# Side-chain substitutions in a minibinder against RsfS

The target is the ribosomal silencing factor RsfS from Bacteroidales, a member of a family that keeps the bacterial ribosomal subunits from joining. Its site combines strands bearing a tryptophan and aliphatic side chains with a helical stretch rich in aromatic residues and leucines, along with several polar and charged groups.

Target sequence: MDIAKKELETIAMAMLDKRAKNVISLDLRKIGTAIADYFVICNADSTTNVAAICDNIEKEMEEKCGRSVVRMQGKENAFWVIMDYADIVIHIFQTQYREFYRLEDLWADAVKTDYKDDEPDGE

The starting design is a helical minibinder of 84 residues: GPDIDAPTVVVLQIMMFEDKEEGLRILRNIKEIAKDESPKVVELMEKLIEAYKKGDEVRIHAILREAGKDEEIRKSLLKVLERQ

Here is the predicted structure of the unmutated complex.
């Protein structure tokens, strides 16, 4: 099993569990000058939900992957939280900040994976 | 490829480092390069350096958000960043 795939999926599922929107990962390994191997990016409409997503990622990464965040920035205001796991960097935006910064456009050539809740609405 | 968003590159450069002194060095270098390129980028960098010194994240984002509305600033900043 690919360890990075498990960790990326753990992060993405933790985001989706808290109703994160537009959850993607970017594989940056072939770009050469990238700071990290992967980015994982999502947004939420309120800063409260951004903070909740951040908390859930910390919990799930510790419980399922045995990993603690190396460094975290931006959680106080929760406009754009960066969770640095060294090889994976997680970006959690309040929606308007994602729309303004368009972070993923910097690496448009990266291999992108979209993470969606595949279950349809039941009756 | 799509255009690089210069304000986002600036935020990444200063947010991805652990060391505030390195962040200040980066911002000052951008300002120095900008002296030959754009008075508007120099003014932007002066404001950003002051906010960064204070750790004022709200103001850092406000400054960059306003700069992003000015296409001349976006293009000039990108040229400066490419010369680092």
């Amino acid at each position: 099993m690919d360890i990075a795939k498990k960790e990326l999926e753990t992060i993405a599922m933790a985001m989706l569990d808290k109703r994160a929107k537009n959850v993607i990962s970017l594989d940056l390994r072939k770009i050469g000058t990238a700071i990290a191997d992967y980015f994982v990016i999502c947004n939420a409409d309120s800063t409260t939900n951004v903070a909740a997503i951040c908390d859930n990622i910390e919990k799930e990464m510790e419980e399922k992957c045995g990993r603690s965040v190396v460094r975290m920035q931006g959680k106080e205001n929760a406009f754009w939280v960066i969770m640095d796991y060294a090889d994976i960097v997680i970006h959690i935006f309040q929606t308007q900040y994602r729309e303004f910064y368009r972070l993923e456009d910097l690496w448009a050539d990266a291999v992108k994976t979209d993470y969606k809740d595949d279950e349809p609405d039941g009756e | 490829g799509p255009d690089i968003d210069a304000p986002t590159v600036v935020v990444l450069q200063i947010m991805m480092f652990e060391d505030k002194e390195e962040g200040l060095r980066i911002l000052r270098n951008i300002k120095e390069i900008a002296k030959d390129e754009s008075p508007k980028v120099v003014e932007l960098m002066e404001k950003l350096i002051e906010a960064y010194k204070k750790g004022d994240e709200v103001r850092i984002h406000a400054i960059l958000r306003e700069a992003g509305k000015d296409e001349e600033i976006r293009k000039s900043l990108l040229k400066v960043l490419e010369r680092q």

The binder's first helix sets Thr8, Val9, Val11, Leu12 and Met16 against a target surface that includes Trp80, Ile82, Tyr101, Leu103 and Leu106. Its fourth helix brings Val58, His61 and Arg65 to the target's aromatic rings, among them Phe79, Tyr97 and Phe100.

Every structure and every effect on binding described here comes from computation rather than experiment. Each mutant is made from, and compared with, the template: the best design up to that point.

## p.Glu57Phe

Would the binder bind better or worse after p.Glu57Phe? Worse, according to the prediction.

Binder Glu57, in the fourth helix, only grazes the target's Gly74, Asn77 and Trp80. With phenylalanine there, the binder cannot be placed reliably, so contacts cannot explain the loss. A large nonpolar ring may be ill suited to this partly polar spot. The starting design remains the template.

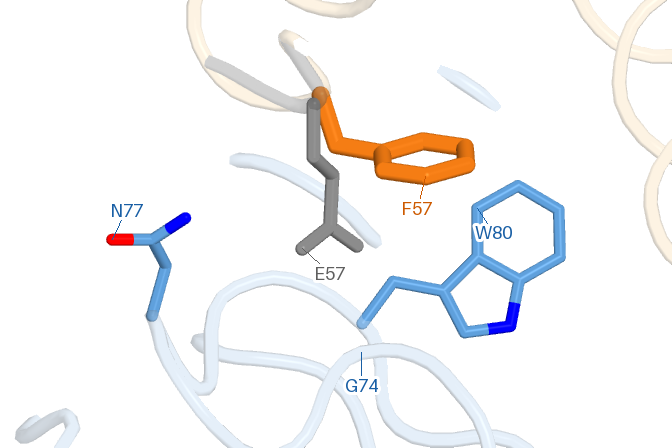
The p.Glu57Phe mutant laid onto the template's pose, with the old side chain gray, the new one orange, and target Gly74, Asn77 and Trp80 blue. Throughout, dashed lines are the polar contacts of just the one model drawn; some don't hold up in repeat predictions, and the text doesn't count them.

## p.Thr8Phe

Should we expect p.Thr8Phe to boost binding? No, expect a decline.

In the first helix, binder Thr8 hydrogen-bonds to the backbone of target Tyr101 and nestles against Tyr101, Leu103 and Leu106. The mutant has no dependable pose, but phenylalanine lacks the hydroxyl and probably needs more room than this niche offers. Thr8 stays.

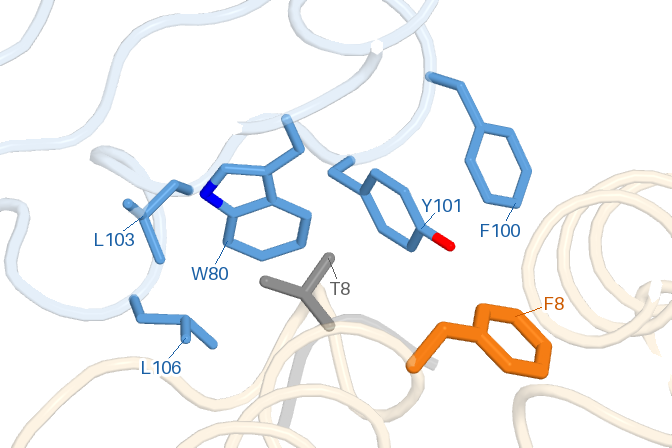
The p.Thr8Phe mutant laid onto the template's pose, near target Trp80, Phe100, Tyr101, Leu103 and Leu106.

## p.Ile4Glu

What happens to affinity when p.Ile4Glu is introduced? Predicted affinity rises.

Binder Ile4, early in the first helix, merely brushes target Leu106, whereas glutamate forms a salt bridge with target Arg102. Elsewhere, binder Asp5 comes near the like-charged target Asp105, and the backbone of binder Phe17 loses its hydrogen bond to target Arg71. The new polar link appears to outweigh these costs, and this mutant becomes the template.

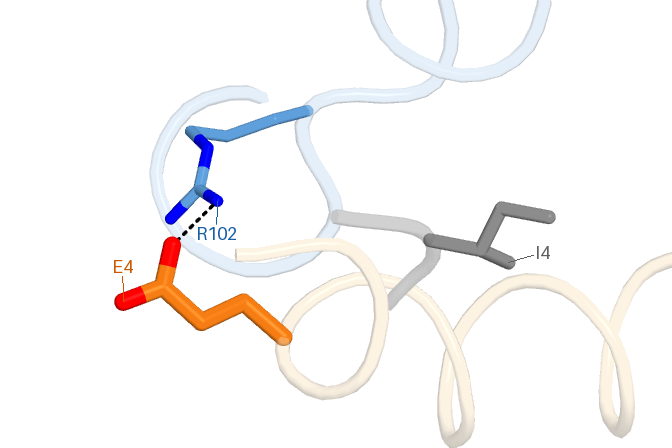
The p.Ile4Glu substitution beside target Arg102, with the old binder laid onto the new pose.

## p.Arg65Leu

Judge the p.Arg65Leu mutant: does binding drop? No, it is predicted to hold steady.

Binder Arg65, in the fourth helix, hydrogen-bonds to target Gln96 and leans on Phe100. Leucine gives up the bond but keeps the contact with the ring, which suggests that nonpolar packing is the useful part of this position. With nothing gained, the template keeps Arg65.

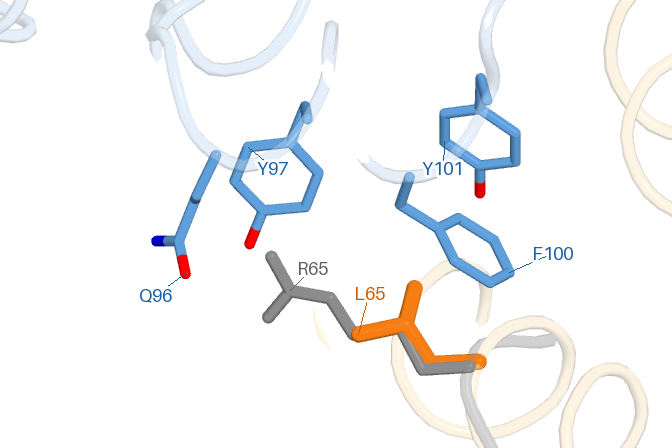
The p.Arg65Leu substitution with target Gln96, Tyr97, Phe100 and Tyr101.

## p.Asp5Pro

Would binding be better or worse after p.Asp5Pro? Far worse, as modelled.

Binder Asp5 rests against target Leu106 and lies near Asp105, so removing its charge might seem helpful. Proline, however, has no amide hydrogen and restricts the backbone, and it may distort the start of the first helix. The mutant's placement is too uncertain to confirm this, and it is set aside.

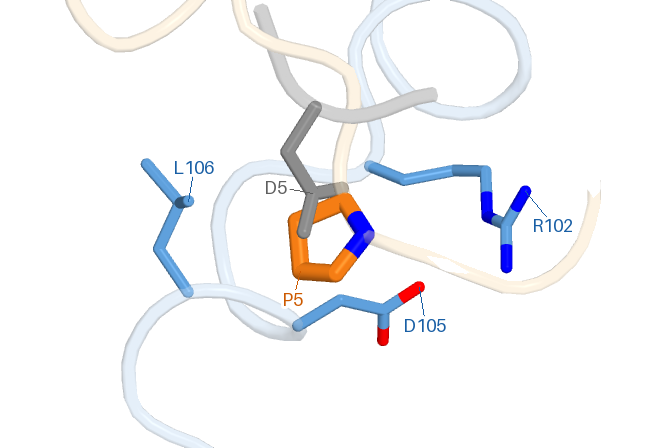
The p.Asp5Pro substitution with target Arg102, Asp105 and Leu106.

## p.His61Val

Is p.His61Val likely to boost binding? No, a steep decline is predicted.

From the fourth helix, binder His61 sits against target Tyr97 and Tyr101 and hydrogen-bonds to the latter. Valine is shorter, has no polar group and is less at home in a helix. Any of these could matter, as no trustworthy pose emerges. His61 is retained.

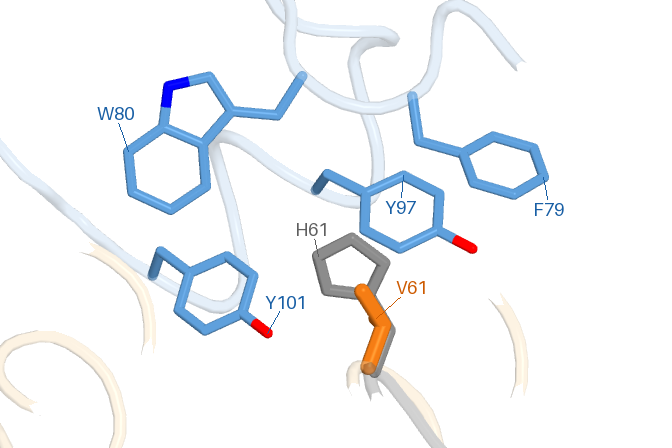
The p.His61Val mutant laid onto the template's pose, near target Phe79, Trp80, Tyr97 and Tyr101.

## p.His61Phe

What does p.His61Phe do to affinity? Computed affinity falls sharply.

Phenylalanine offers the target's tyrosines a flat ring, as histidine does, but has no nitrogen for the hydrogen bond to Tyr101. Again the binder finds no convincing position. A ring alone seems insufficient, and the template is unchanged.

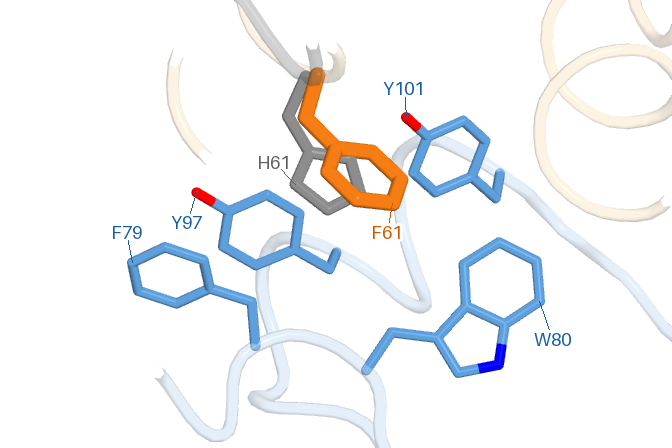
The p.His61Phe mutant overlaid on the template's pose, with target Phe79, Trp80, Tyr97 and Tyr101.

## p.His61Leu

Consider p.His61Leu: does binding drop? Yes, it is predicted to drop a long way.

Leucine suits helices and is close to histidine in size, yet this mutant also lacks a reliable pose. Valine, phenylalanine and leucine all remove the side-chain hydrogen bond to target Tyr101, making its loss the likely common cause. His61 stays.

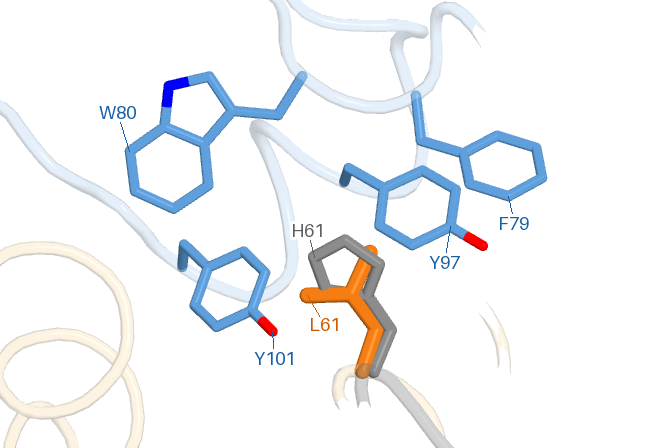
The p.His61Leu mutant laid onto the template's pose, beside target Phe79, Trp80, Tyr97 and Tyr101.

## p.Glu4Lys

Would the binder bind better or worse after p.Glu4Lys? Neither, predicted binding is similar.

Reversing the charge removes the salt bridge to target Arg102, but binder Lys4 hydrogen-bonds to that arginine through its own backbone. The position therefore seems to accept a long polar residue of either charge, perhaps because a link to Arg102 survives. The template keeps Glu4.

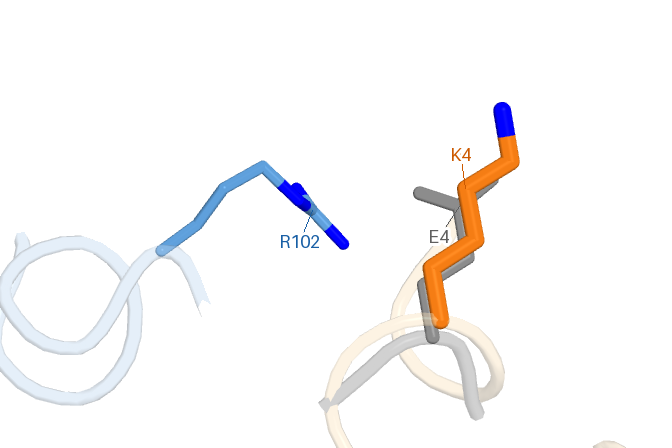
The p.Glu4Lys substitution beside target Arg102.

## p.Phe17Ala

Should we expect p.Phe17Ala to boost binding? Yes, a large boost is predicted.

Binder Phe17, in the loop after the first helix, makes only glancing contact with target Arg71 and Gln73. With alanine, the backbone hydrogen bond to Arg71 returns, and binder Asp5 no longer sits close to target Asp105. Shedding a bulky, little-used ring plausibly lets the main chain settle against the target's strand. This mutant, carrying Glu4 and Ala17, becomes the template.

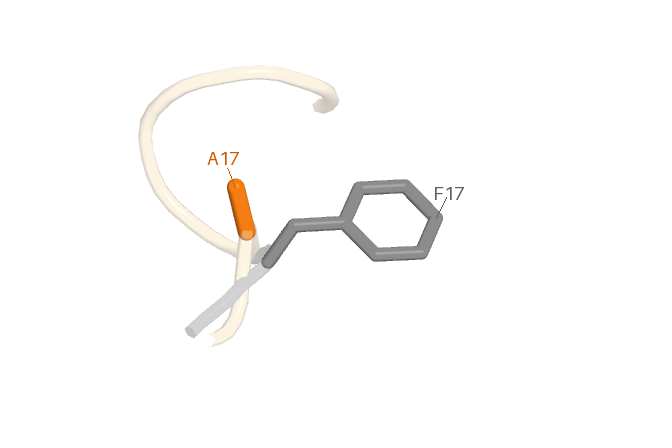
The p.Phe17Ala substitution, with no target residue close enough to be drawn.

## p.Thr8Met

What happens to affinity when p.Thr8Met is introduced? Modelled affinity falls steeply.

Methionine still touches target Tyr101, Leu103 and Leu106, but threonine's hydrogen bond to the Tyr101 backbone is gone. Binder Leu12 gains contact with target Trp80, while binder Asp5 parts from target Leu106. As with phenylalanine, nonpolar bulk seems a poor replacement for a small hydrogen-bonding side chain. Thr8 is kept.

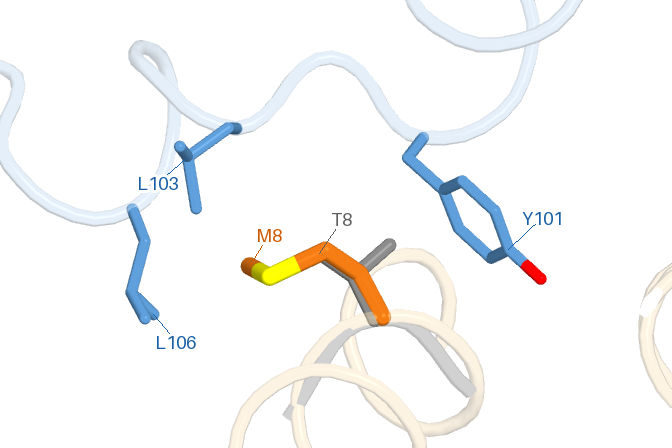
The p.Thr8Met substitution among target Tyr101, Leu103 and Leu106.

## p.Met16Trp

Judge the p.Met16Trp mutant: does binding drop? Yes, the computed drop is large.

At the end of the first helix, binder Met16 lies on target Ile82 and Val89, with its backbone hydrogen-bonded to Arg71. Tryptophan keeps the bond and Val89 but trades Ile82 for Ile35 and the charged Asp84. Binder Met15 gains a backbone hydrogen bond to target Gln73, while binder Thr8 loses touch with target Leu106. The rigid indole probably shifts the helix where flexible methionine fits. Met16 stays.

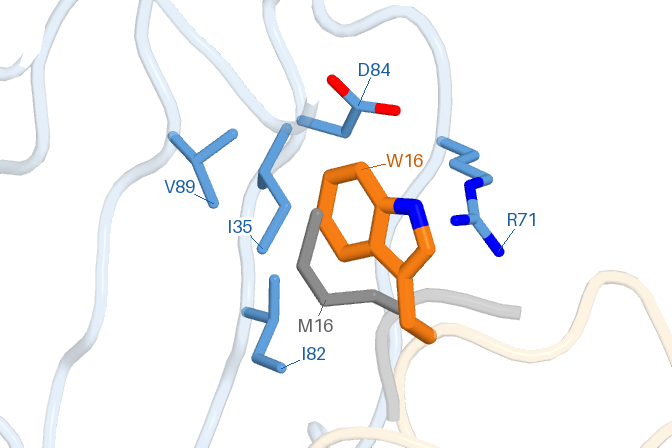
The p.Met16Trp substitution with target Ile35, Arg71, Ile82, Asp84 and Val89.

## p.His61Leu on the Ala17 template

Would binding be better or worse after p.His61Leu, now that the template carries Ala17? Far worse again, the prediction says.

This time there is a pose to inspect. Leucine contacts target Tyr97 and Tyr101, and its backbone hydrogen-bonds to Tyr101, while binder Thr8 separates from target Leu106. Similar packing and a main-chain bond apparently cannot stand in for histidine's polar ring, so the template keeps His61.

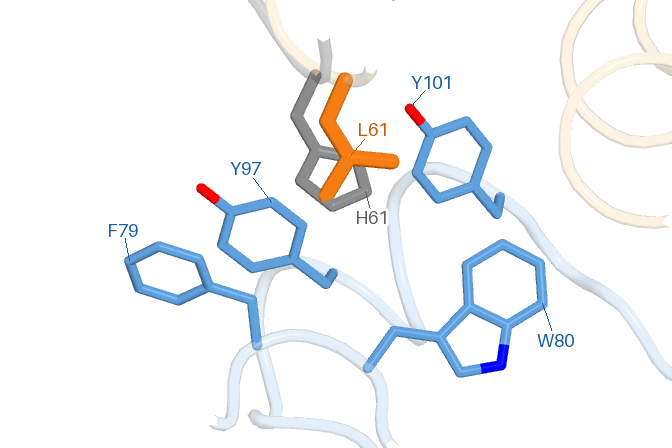
The p.His61Leu substitution with target Phe79, Trp80, Tyr97 and Tyr101.

## p.Thr8Lys

Is a boost in binding likely from p.Thr8Lys? No, expect a severe decline.

Lysine preserves a hydrogen bond to the backbone of target Tyr101 and still meets Tyr101 and Leu106, but loses Leu103. Binder Val58 also leaves target Phe79, although binder Leu12 gains target Trp80. The bond alone is evidently not enough. Phenylalanine, methionine and lysine are all larger than threonine, so a compact fit is the likeliest requirement. Thr8 remains.

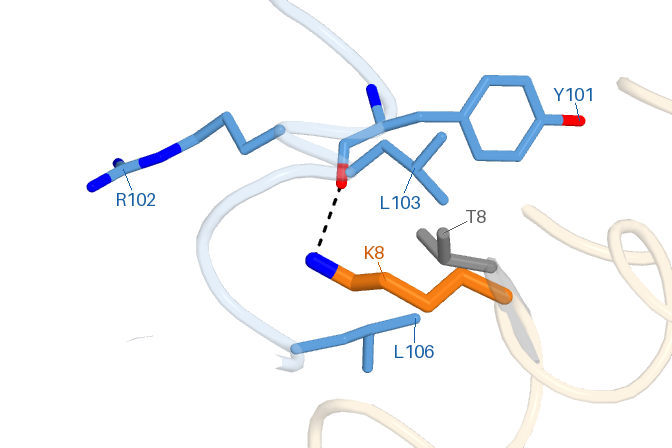
The p.Thr8Lys substitution with target Tyr101, Arg102, Leu103 and Leu106.

## p.Glu4Phe

How does affinity respond to p.Glu4Phe? It is predicted to fall.

The salt bridge to target Arg102 disappears, and phenylalanine only skims target Leu106, much as isoleucine does in the starting design. Both nonpolar residues lack the link to Arg102 that glutamate and lysine provide, which may explain their poorer showing. Glu4 is retained.

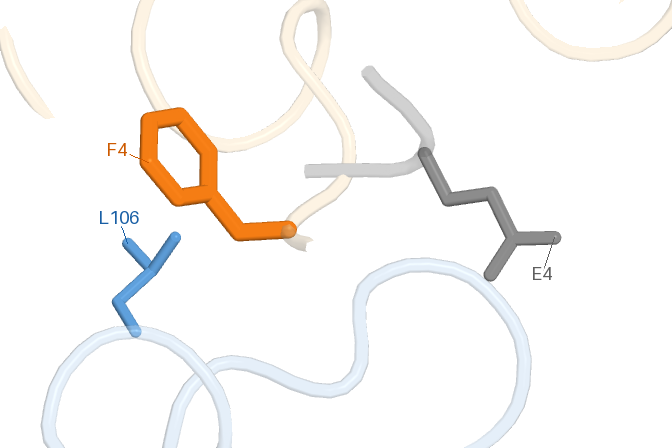
The p.Glu4Phe substitution near target Leu106, with the old binder laid onto the new pose.

## p.Val11Met

Consider p.Val11Met: does binding drop? No, predicted binding climbs.

In the first helix, binder Val11 lies against target Trp80 and Tyr101, and methionine has the same partners. Its longer, flexible chain and polarizable sulfur may fit those rings more closely. Binder Leu12 also gains contact with Trp80, but it does so in the unfavorable Met8 and Lys8 mutants too, so the contacts explain the gain only in part. Met11 is carried forward.

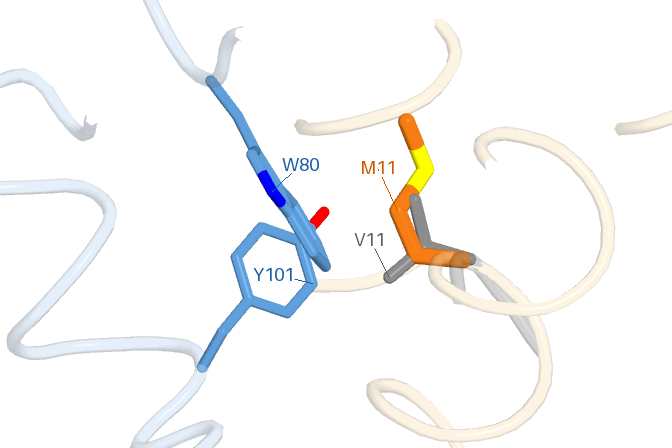
The p.Val11Met substitution against target Trp80 and Tyr101.

## p.Ile4Glu + p.Val11Met + p.Phe17Ala

The best design overall combines these substitutions. It has a confidently modelled interface and is predicted to bind far better than the starting design.

Final sequence: GPDEDAPTVVMLQIMMAEDKEEGLRILRNIKEIAKDESPKVVELMEKLIEAYKKGDEVRIHAILREAGKDEEIRKSLLKVLERQ

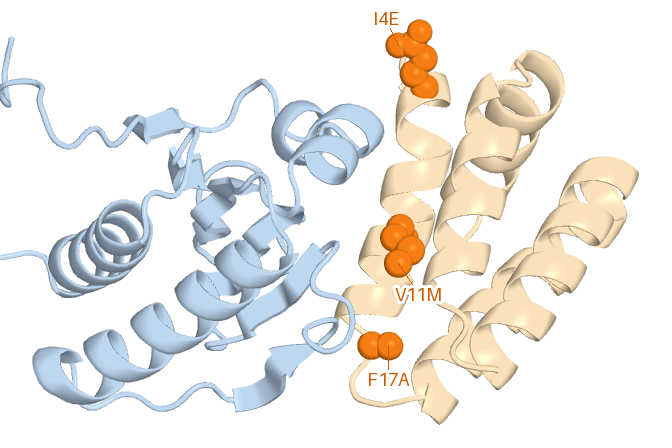
The whole final complex, with the target pale blue, the binder pale orange, and the substituted Glu4, Met11 and Ala17 side chains as orange spheres.

## What RsfS wants from a binder

The predictions favor a binder anchored on target Tyr101, with compact Thr8 hydrogen-bonding to its backbone and His61 supplying both ring packing and a side-chain hydrogen bond. Around these they favor adaptable nonpolar side chains: binder Met11 and Leu12 at target Trp80, and binder Met16 on target Ile82 and Val89.

Toward the edges, they favor a long polar residue at binder position 4, linked to target Arg102, and a small residue at position 17, whose backbone can reach target Arg71. Binder position 65 tolerates either arginine or leucine against target Phe100.

They argue against larger side chains at binder position 8, nonpolar replacements for His61, proline at 5, tryptophan at 16, and phenylalanine at 4, 17 or 57. Although the site is rich in aromatic residues, every substitution here that introduces a phenylalanine or tryptophan lowers predicted binding.